A binder to this site on the bacterial toxin RelG has to cover nonpolar side chains while accommodating the charges among them. Leucine, methionine and isoleucine from the helices lie near a short strand bearing a phenylalanine, with arginine and acidic residues close by. Burying nonpolar surface is generally favorable, but burying a polar group without a partner is costly.

The RelG sequence is: MAAYSIFLKESVRKDLESIPKSDLQRIMVRIGSLADDPRPTGCEKLSGQEKYRLRQGNYRIIYSIQDAELTIWVVKVGHRREVYRS

The starting binder, a nanobody, is: QVQLQESGGGLVQAGESLRLSCAASGGTFILYSMGWFRQAPGKEREFVASISFIGRTRYAMDFVKGRFTISRDNSKNTLYLQMNSLKPEDTAVYYCAADSGEYVGPSAENYDYWGQGTQVTVSS

Modelled complex:
């Protein structure tokens, strides 16, 4: 199975800077694992979009998968109360 | 702004090993892609190895030939370079570098942050 490249949208990089260090470490491990398994157990395809949601503690990771390009874009990371808007 | 400080350099004999460390402060380390470069007297700074923010590594094949391993410990905000089977030609000042984006290539000009360097001297 080919490994995917992972990119973070610039707004995501900024959002991640505000997340407490211990949560951020777990989030980044979870994001990194998508390179080997872009649709892990527990991911959910979001209706009406080519986007997926993955949980990590109280946080949600929203990402898109471009299988032909072997590319993942992380487009939103936020607390579960705040993440479901673009 | 991230600040970088290397340590672990010194004088060793050929065939021995050293581990360099690069401590990061003042930024969010886990979001940076990191690299090691070196510069021998009278030579240009050259790429040694890099590691992306998600842990993917790249090595300069011509120099390292499987002797060097880059790694990072995000819980300690530290980048490492394990150097085994050292040769006199590995003698150089070793620099830690960081890019706030995804760059992990060999071009030094694409890294925005640099340490002051640590001297490694390998005697025959």
């Amino acid at each position: 199975m080919a490994a995917y490249s992972i990119f973070l949208k610039e707004s995501v990089r900024k959002d991640l800077e505000s997340i407490p260090k211990s949560d951020l470490q777990r989030i980044m491990v979870r994001i990194g694992s998508l390179a080997d398994d872009p649709r892990p157990t527990g991911c959910e395809k979001l209706s009406g979009q080519e986007k997926y949601r993955l949980r990590q503690g109280n946080y949600r990771i929203i990402y898109s998968i471009q299988d032909a390009e072997l590319t993942i874009w992380v487009v939103k990371v936020g607390h579960r109360r705040e993440v479901y808007r673009s | 702004q991230v600040q970088l400080q290397e340590s672990g350099g010194g004088l060793v004999q050929a065939g021995e090993s050293l581990r360099l460390s690069c401590a990061a402060s003042g930024g969010t380390f886990i979001l940076y892609s990191m690299g090691w470069f070196r510069q021998a007297p009278g030579k240009e700074r050259e790429f040694v190895a890099s590691i992306s923010f998600i842990g993917r590594t790249r090595y300069a094949m011509d120099f390292v030939k499987g002797r060097f391993t880059i790694s990072r410990d995000n819980s300690k905000n530290t980048l490492y370079l394990q150097m085994n089977s050292l040769k006199p030609e590995d003698t150089a000042v070793y620099y830690c570098a960081a890019d706030s984006g995804e760059y992990v290539g060999p071009s030094a000009e694409n890294y925005d942050y640099w340490g002051q360097g640590t001297q490694v001297t390998v005697s025959s």

Both chains are numbered sequentially, with no antibody numbering scheme. All structures here are computed, and the effect of each replacement is inferred from a model's assessment of the interface, not measured.

In the starting model, the nanobody's first binding loop, CDR1, lies against RelG's L16, L24 and M28. CDR2 meets the target's I6, L8, M28, G32 and D36, while CDR3 reaches F7, L8 and R13. Each variant is made from and compared with the best design so far, the incumbent.

Problem: What happens when CDR2 changes from F to Y at position 53?

Solution: Predicted binding is weaker. The binder's F53 rests against the target's L8 and M28, and the tyrosine variant cannot be placed with confidence. In this arrangement, the added hydroxyl may meet nonpolar surroundings with no hydrogen-bonding partner.

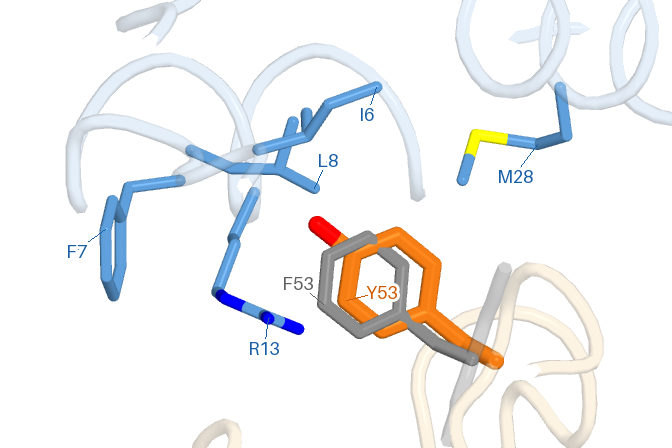
F to Y at position 53, overlaid on the earlier pose near RelG's L8 and M28, with the old side chain gray, the new one orange and target residues blue. These views use one predicted model apiece and draw its polar contacts as dashes; some don't hold up in repeat predictions, and the text doesn't count them.

Problem: How does G to L at position 55, also in CDR2, fare?

Solution: It is predicted to weaken binding. G55 has no consistent contact with RelG, and the variant has no reliable pose, so contacts offer no explanation. Glycine permits backbone angles that leucine disfavors, which could matter to the loop.

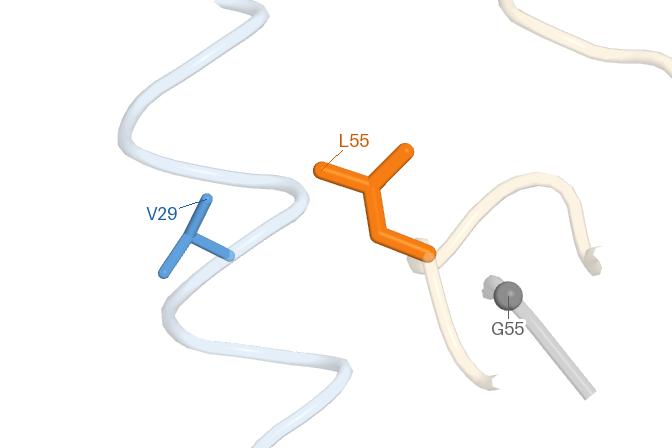
G to L at position 55, beside RelG's V29.

Problem: In CDR1, what is the effect of I to L at position 30?

Solution: The variant is inferior by the score. I30 lies against the target's L24 and M28, whereas the leucine version finds no dependable placement. The two residues are isomers, so the difference probably concerns shape: isoleucine branches closer to the backbone.

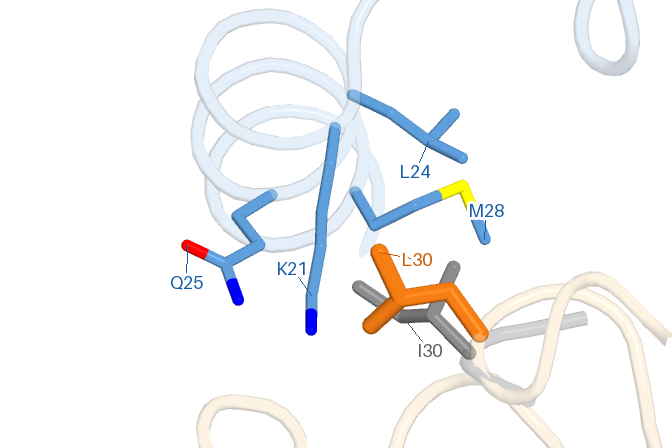
I to L at position 30, with RelG's K21, L24, Q25 and M28.

Problem: What does CDR3 make of S to W at position 100?

Solution: This is a predicted loss. The binder's S100 forms a backbone hydrogen bond with the target's R13. Tryptophan keeps the same backbone atoms, but its bulk may prevent so close an approach, and the modelled complex becomes uncertain.

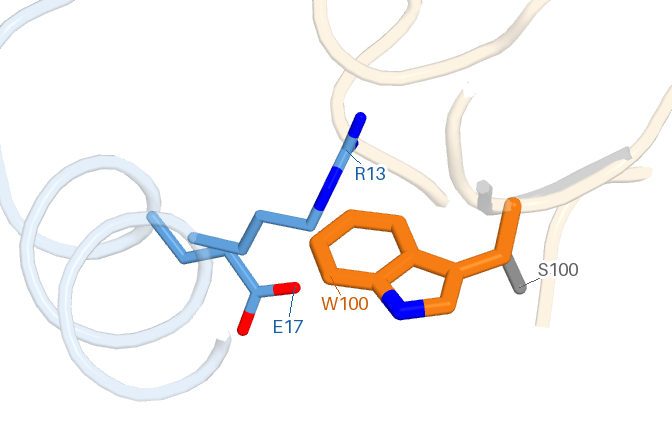
S to W at position 100, overlaid on the earlier pose near RelG's R13 and E17.

Problem: Back in CDR1, what follows from I to P at position 30?

Solution: Binding is predicted to weaken. No trustworthy pose emerges to replace isoleucine's packing against the target's L24 and M28. Proline has less reach and constrains the backbone, so, like leucine, it may present a less suitable shape.

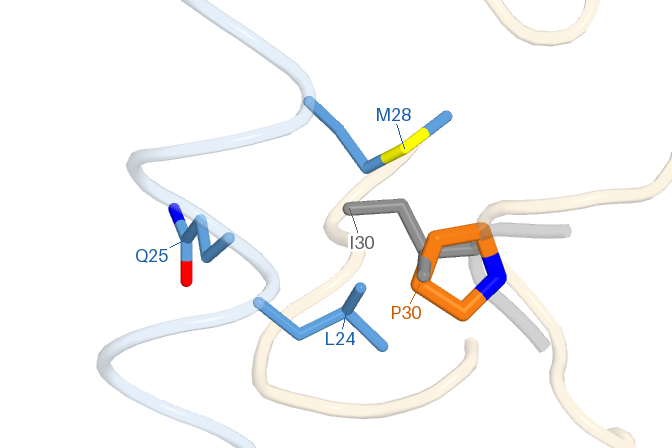
I to P at position 30, facing RelG's L24, Q25 and M28.

Problem: How does CDR2 respond to R to V at position 56?

Solution: Predicted binding falls. The binder's R56 forms a salt bridge with the target's D36, which short, uncharged valine cannot reproduce. Losing that pair is a plausible cause, although the variant's placement is too uncertain to show what else changes.

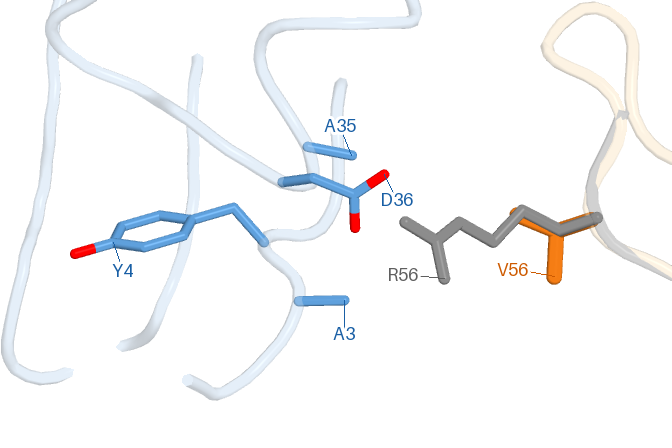
R to V at position 56, overlaid on the earlier pose near RelG's A35 and D36.

Problem: What comes of E to Q at position 102, in CDR3?

Solution: The replacement is predicted to weaken binding. E102 lies against the target's F7, hydrogen-bonds to the backbone of L8 and forms a salt bridge with R13. Glutamine keeps the size but drops the charge, and no convincing pose results, suggesting that the charge helps hold this arrangement.

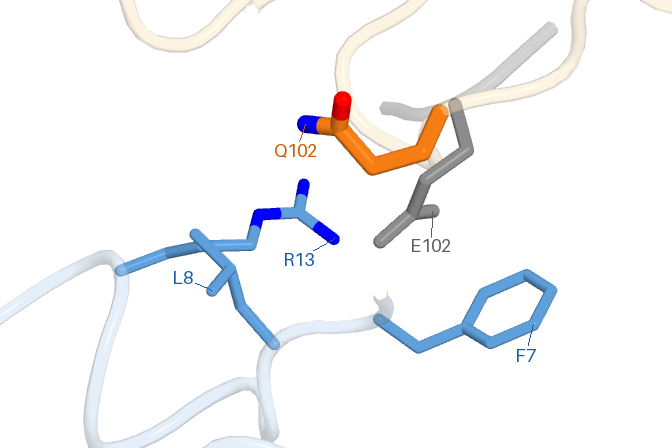
E to Q at position 102, with RelG's F7, L8 and R13.

Problem: One residue earlier, what does G to L at position 101 do?

Solution: It ranks below the incumbent. G101 only grazes the target's R13, and with leucine the model cannot settle on a complex. So little contact explains little, but the loop may need glycine's smallness or flexibility.

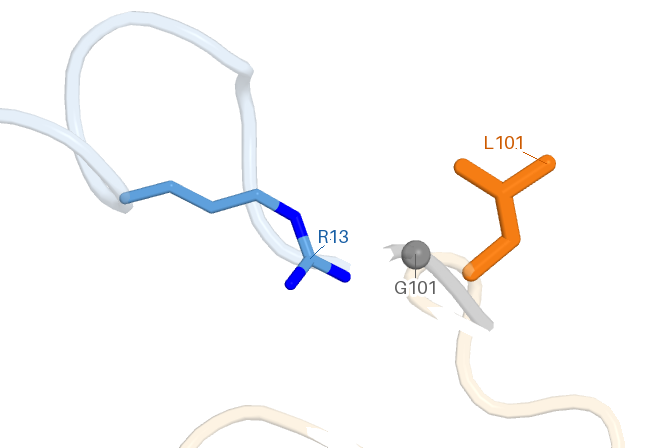
G to L at position 101, beside RelG's R13.

Problem: How does F to M at position 53 compare?

Solution: Predicted binding is weaker, and the docking is uncertain. Methionine is nonpolar but flexible, and it may not reproduce the broad, rigid face that phenylalanine offers the target's L8 and M28.

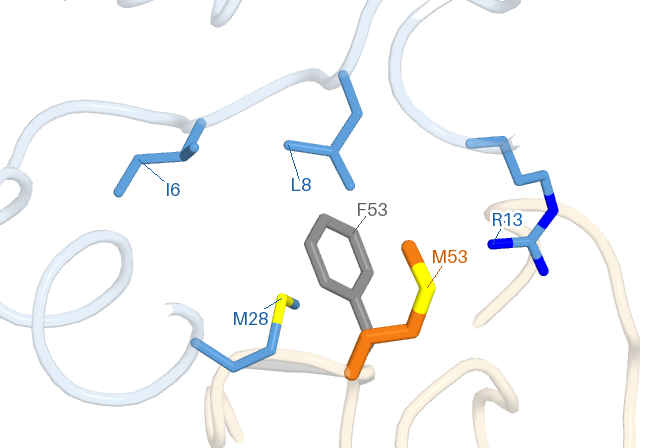
F to M at position 53, among RelG's I6, L8, R13 and M28.

Problem: What is the result of G to E at position 101?

Solution: The result is a predicted loss. Glycine brushes the target's R13, and glutamate could in principle pair with that arginine, but no credible pose appears. As with leucine, adding a side chain may itself be the difficulty.

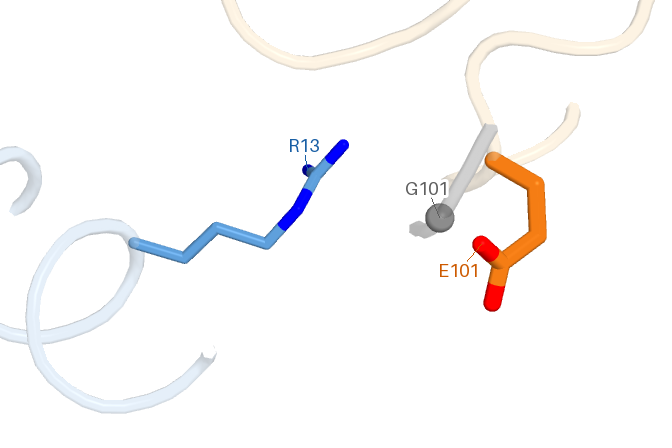
G to E at position 101, near RelG's R13.

Problem: Where does S to I at position 100 leave the design?

Solution: The design is inferior by the score. Serine's backbone hydrogen bond to the target's R13 gives way to an unresolved placement. Branched isoleucine may crowd that approach or alter the loop's preferred shape.

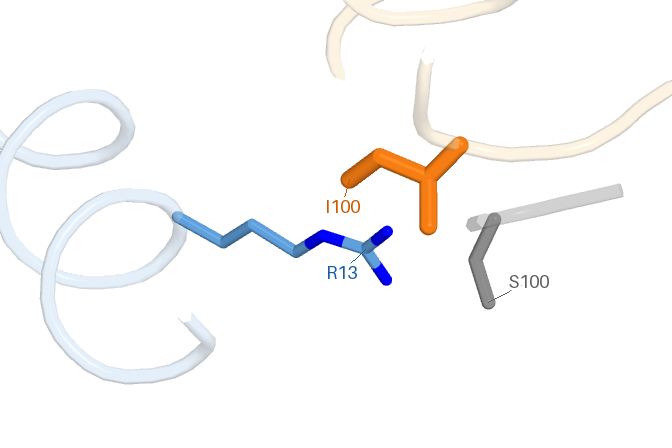
S to I at position 100, next to RelG's R13.

Problem: And what about S to E at position 100?

Solution: This too is predicted to weaken binding. The variant cannot be docked reliably, although glutamate's charge complements the target's R13, which serine's backbone engages. Aromatic, aliphatic and acidic replacements all lose here, suggesting a preference for a small residue.

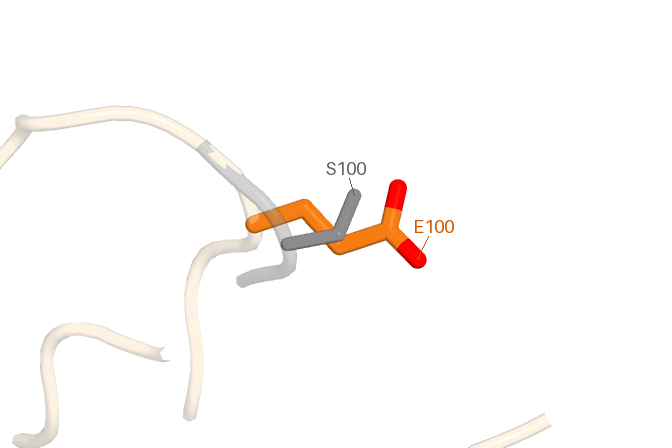
S to E at position 100, with no RelG residue close enough to be drawn.

Problem: What does T to Q at position 28 bring to CDR1?

Solution: It brings a predicted loss. The binder's T28 makes only glancing contact with the target's E17 and L24, and the glutamine variant has no secure pose. These contacts do not explain the result. With variant after variant losing its placement, the starting complex may simply be fragile.

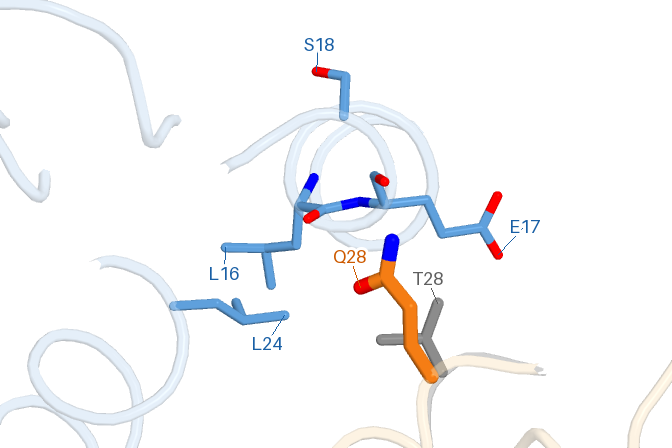
T to Q at position 28, overlaid on the earlier pose near RelG's E17 and L24.

Problem: In CDR3, what is the effect of D to I at position 99?

Solution: Predicted binding is much stronger, and this variant becomes the incumbent. D99 has no consistent contact with RelG, whereas I99 packs against the target's F7. Exchanging a carboxylate, which is costly to strip of water, for a hydrocarbon plausibly suits that aromatic ring.

The pose also shifts. The binder's L31 gains contact with the target's L24, Y32 with R13, and F53 with G32. Meanwhile, the binder's I30 leaves the target's M28, F53 leaves L8, and S100 loses its backbone hydrogen bond to R13. The gain may therefore reflect the whole rearrangement.

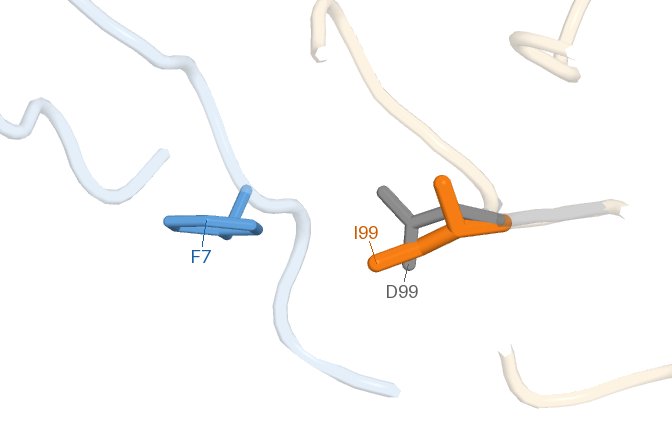
D to I at position 99, with the old binder overlaid on the new pose beside RelG's F7.

Problem: With I99 in place, how does T to V at position 28 fare?

Solution: Predicted binding is essentially unchanged, and the incumbent stays. Threonine skims the target's E17 and L24, while the similarly shaped valine packs against E17. Nonpolar contact with a charged residue at the margin apparently adds little.

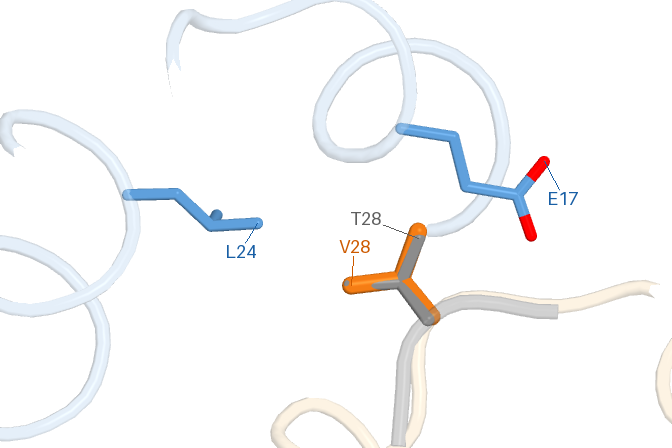
T to V at position 28, with RelG's E17 and L24.

Problem: What happens in CDR3 with Y to Q at position 103?

Solution: The variant is inferior by the score. In the incumbent, Y103 packs against the target's F7, but glutamine gives up that contact and only brushes S5. A flexible amide seems a poor substitute for an aromatic ring against phenylalanine.

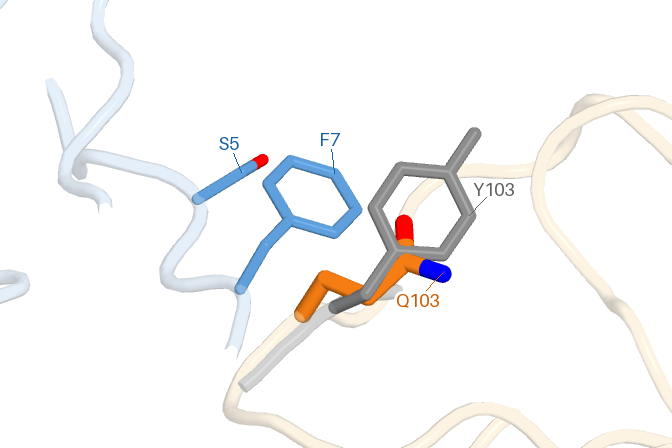
Y to Q at position 103, near RelG's S5 and F7.

Problem: On the incumbent carrying I99, what does F to Y at position 53 do?

Solution: It is predicted to strengthen binding, and the new incumbent carries both I99 and Y53. F53 lies against the target's M28 and G32. Tyrosine keeps the M28 packing and adds hydrogen bonds to the backbone of both residues. The same replacement loses in the starting design, where the ring lies against L8, so the shifted pose probably gives the hydroxyl partners it previously lacked.

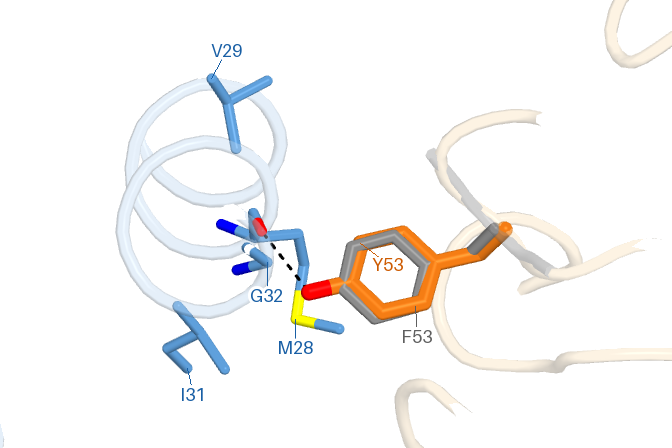
F to Y at position 53, with RelG's M28, V29, I31 and G32.

Problem: How does this incumbent respond to G to S at position 101?

Solution: Predicted binding is far weaker. G101 lightly touches the target's I6 and L8, while serine holds no consistent contact and the pose moves. The binder's Y53 loses both hydrogen bonds to the target's backbone, and its Y32 leaves R13.

Contacts from the starting design return: the binder's I30 meets the target's M28, residue 53 meets L8, and L31 forms a backbone hydrogen bond with R13. Even a small side chain appears to push the complex back toward its earlier arrangement.

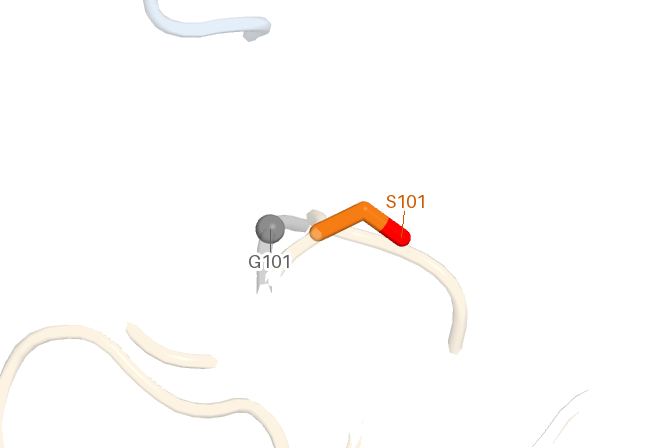
G to S at position 101, with the old binder overlaid on the new pose and no RelG residue close enough to be drawn.

Problem: What follows from G to W at position 101?

Solution: The predicted loss is large. Where glycine just reaches the target's I6 and L8, tryptophan leaves the model without a believable complex. All four replacements tried here lose despite their different chemistry, which suggests a need for glycine's compactness or backbone freedom.

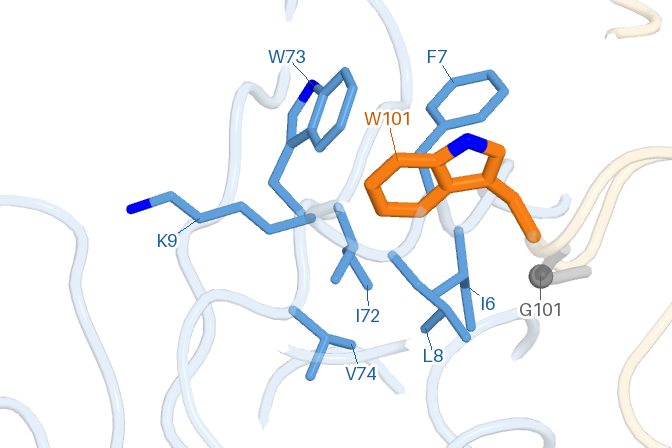
G to W at position 101, overlaid on the earlier pose near RelG's I6, F7, L8 and K9.

The best design overall combines D to I at position 99 with F to Y at position 53. Its interface is modelled with confidence, and its predicted binding is far stronger than the starting nanobody's.

Its sequence is: QVQLQESGGGLVQAGESLRLSCAASGGTFILYSMGWFRQAPGKEREFVASISYIGRTRYAMDFVKGRFTISRDNSKNTLYLQMNSLKPEDTAVYYCAAISGEYVGPSAENYDYWGQGTQVTVSS

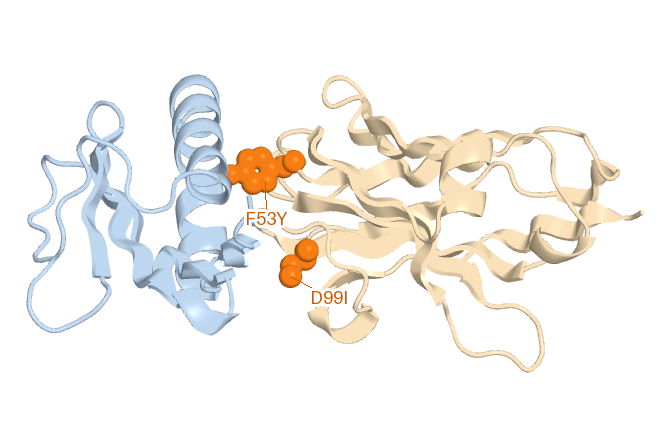
The final complex, with RelG pale blue, the nanobody pale orange and the side chains that differ from the start as orange spheres.

Against RelG, the predictions favor covering the target's F7 with a branched nonpolar residue at binder position 99 and an aromatic ring at 103. With I99 present, they favor tyrosine at 53, which packs on the target's M28 and hydrogen-bonds to the backbone of M28 and G32. Position 101 is best left as glycine.

In the final model, the binder's nonpolar I30, L31 and I54 cover the target's helical surface at L16, L24, Q25, M28 and G32. The binder's Y32 lies against R13, its small S100 against L8 and R13, and its positive R56 pairs with D36. The binder's E102 now packs on the target's I6 and joins it through a backbone-to-backbone hydrogen bond, so its charge may matter less than at the start.

The predictions disfavor any side chain tried at 101, an amide in place of the ring at 103, and a hydroxyl at 53 when the pose offers it no partner. They also argue against enlarging 55 or 100, reshaping 30, or removing the charge at 56 or 102, although those replacements are tested only on the starting design.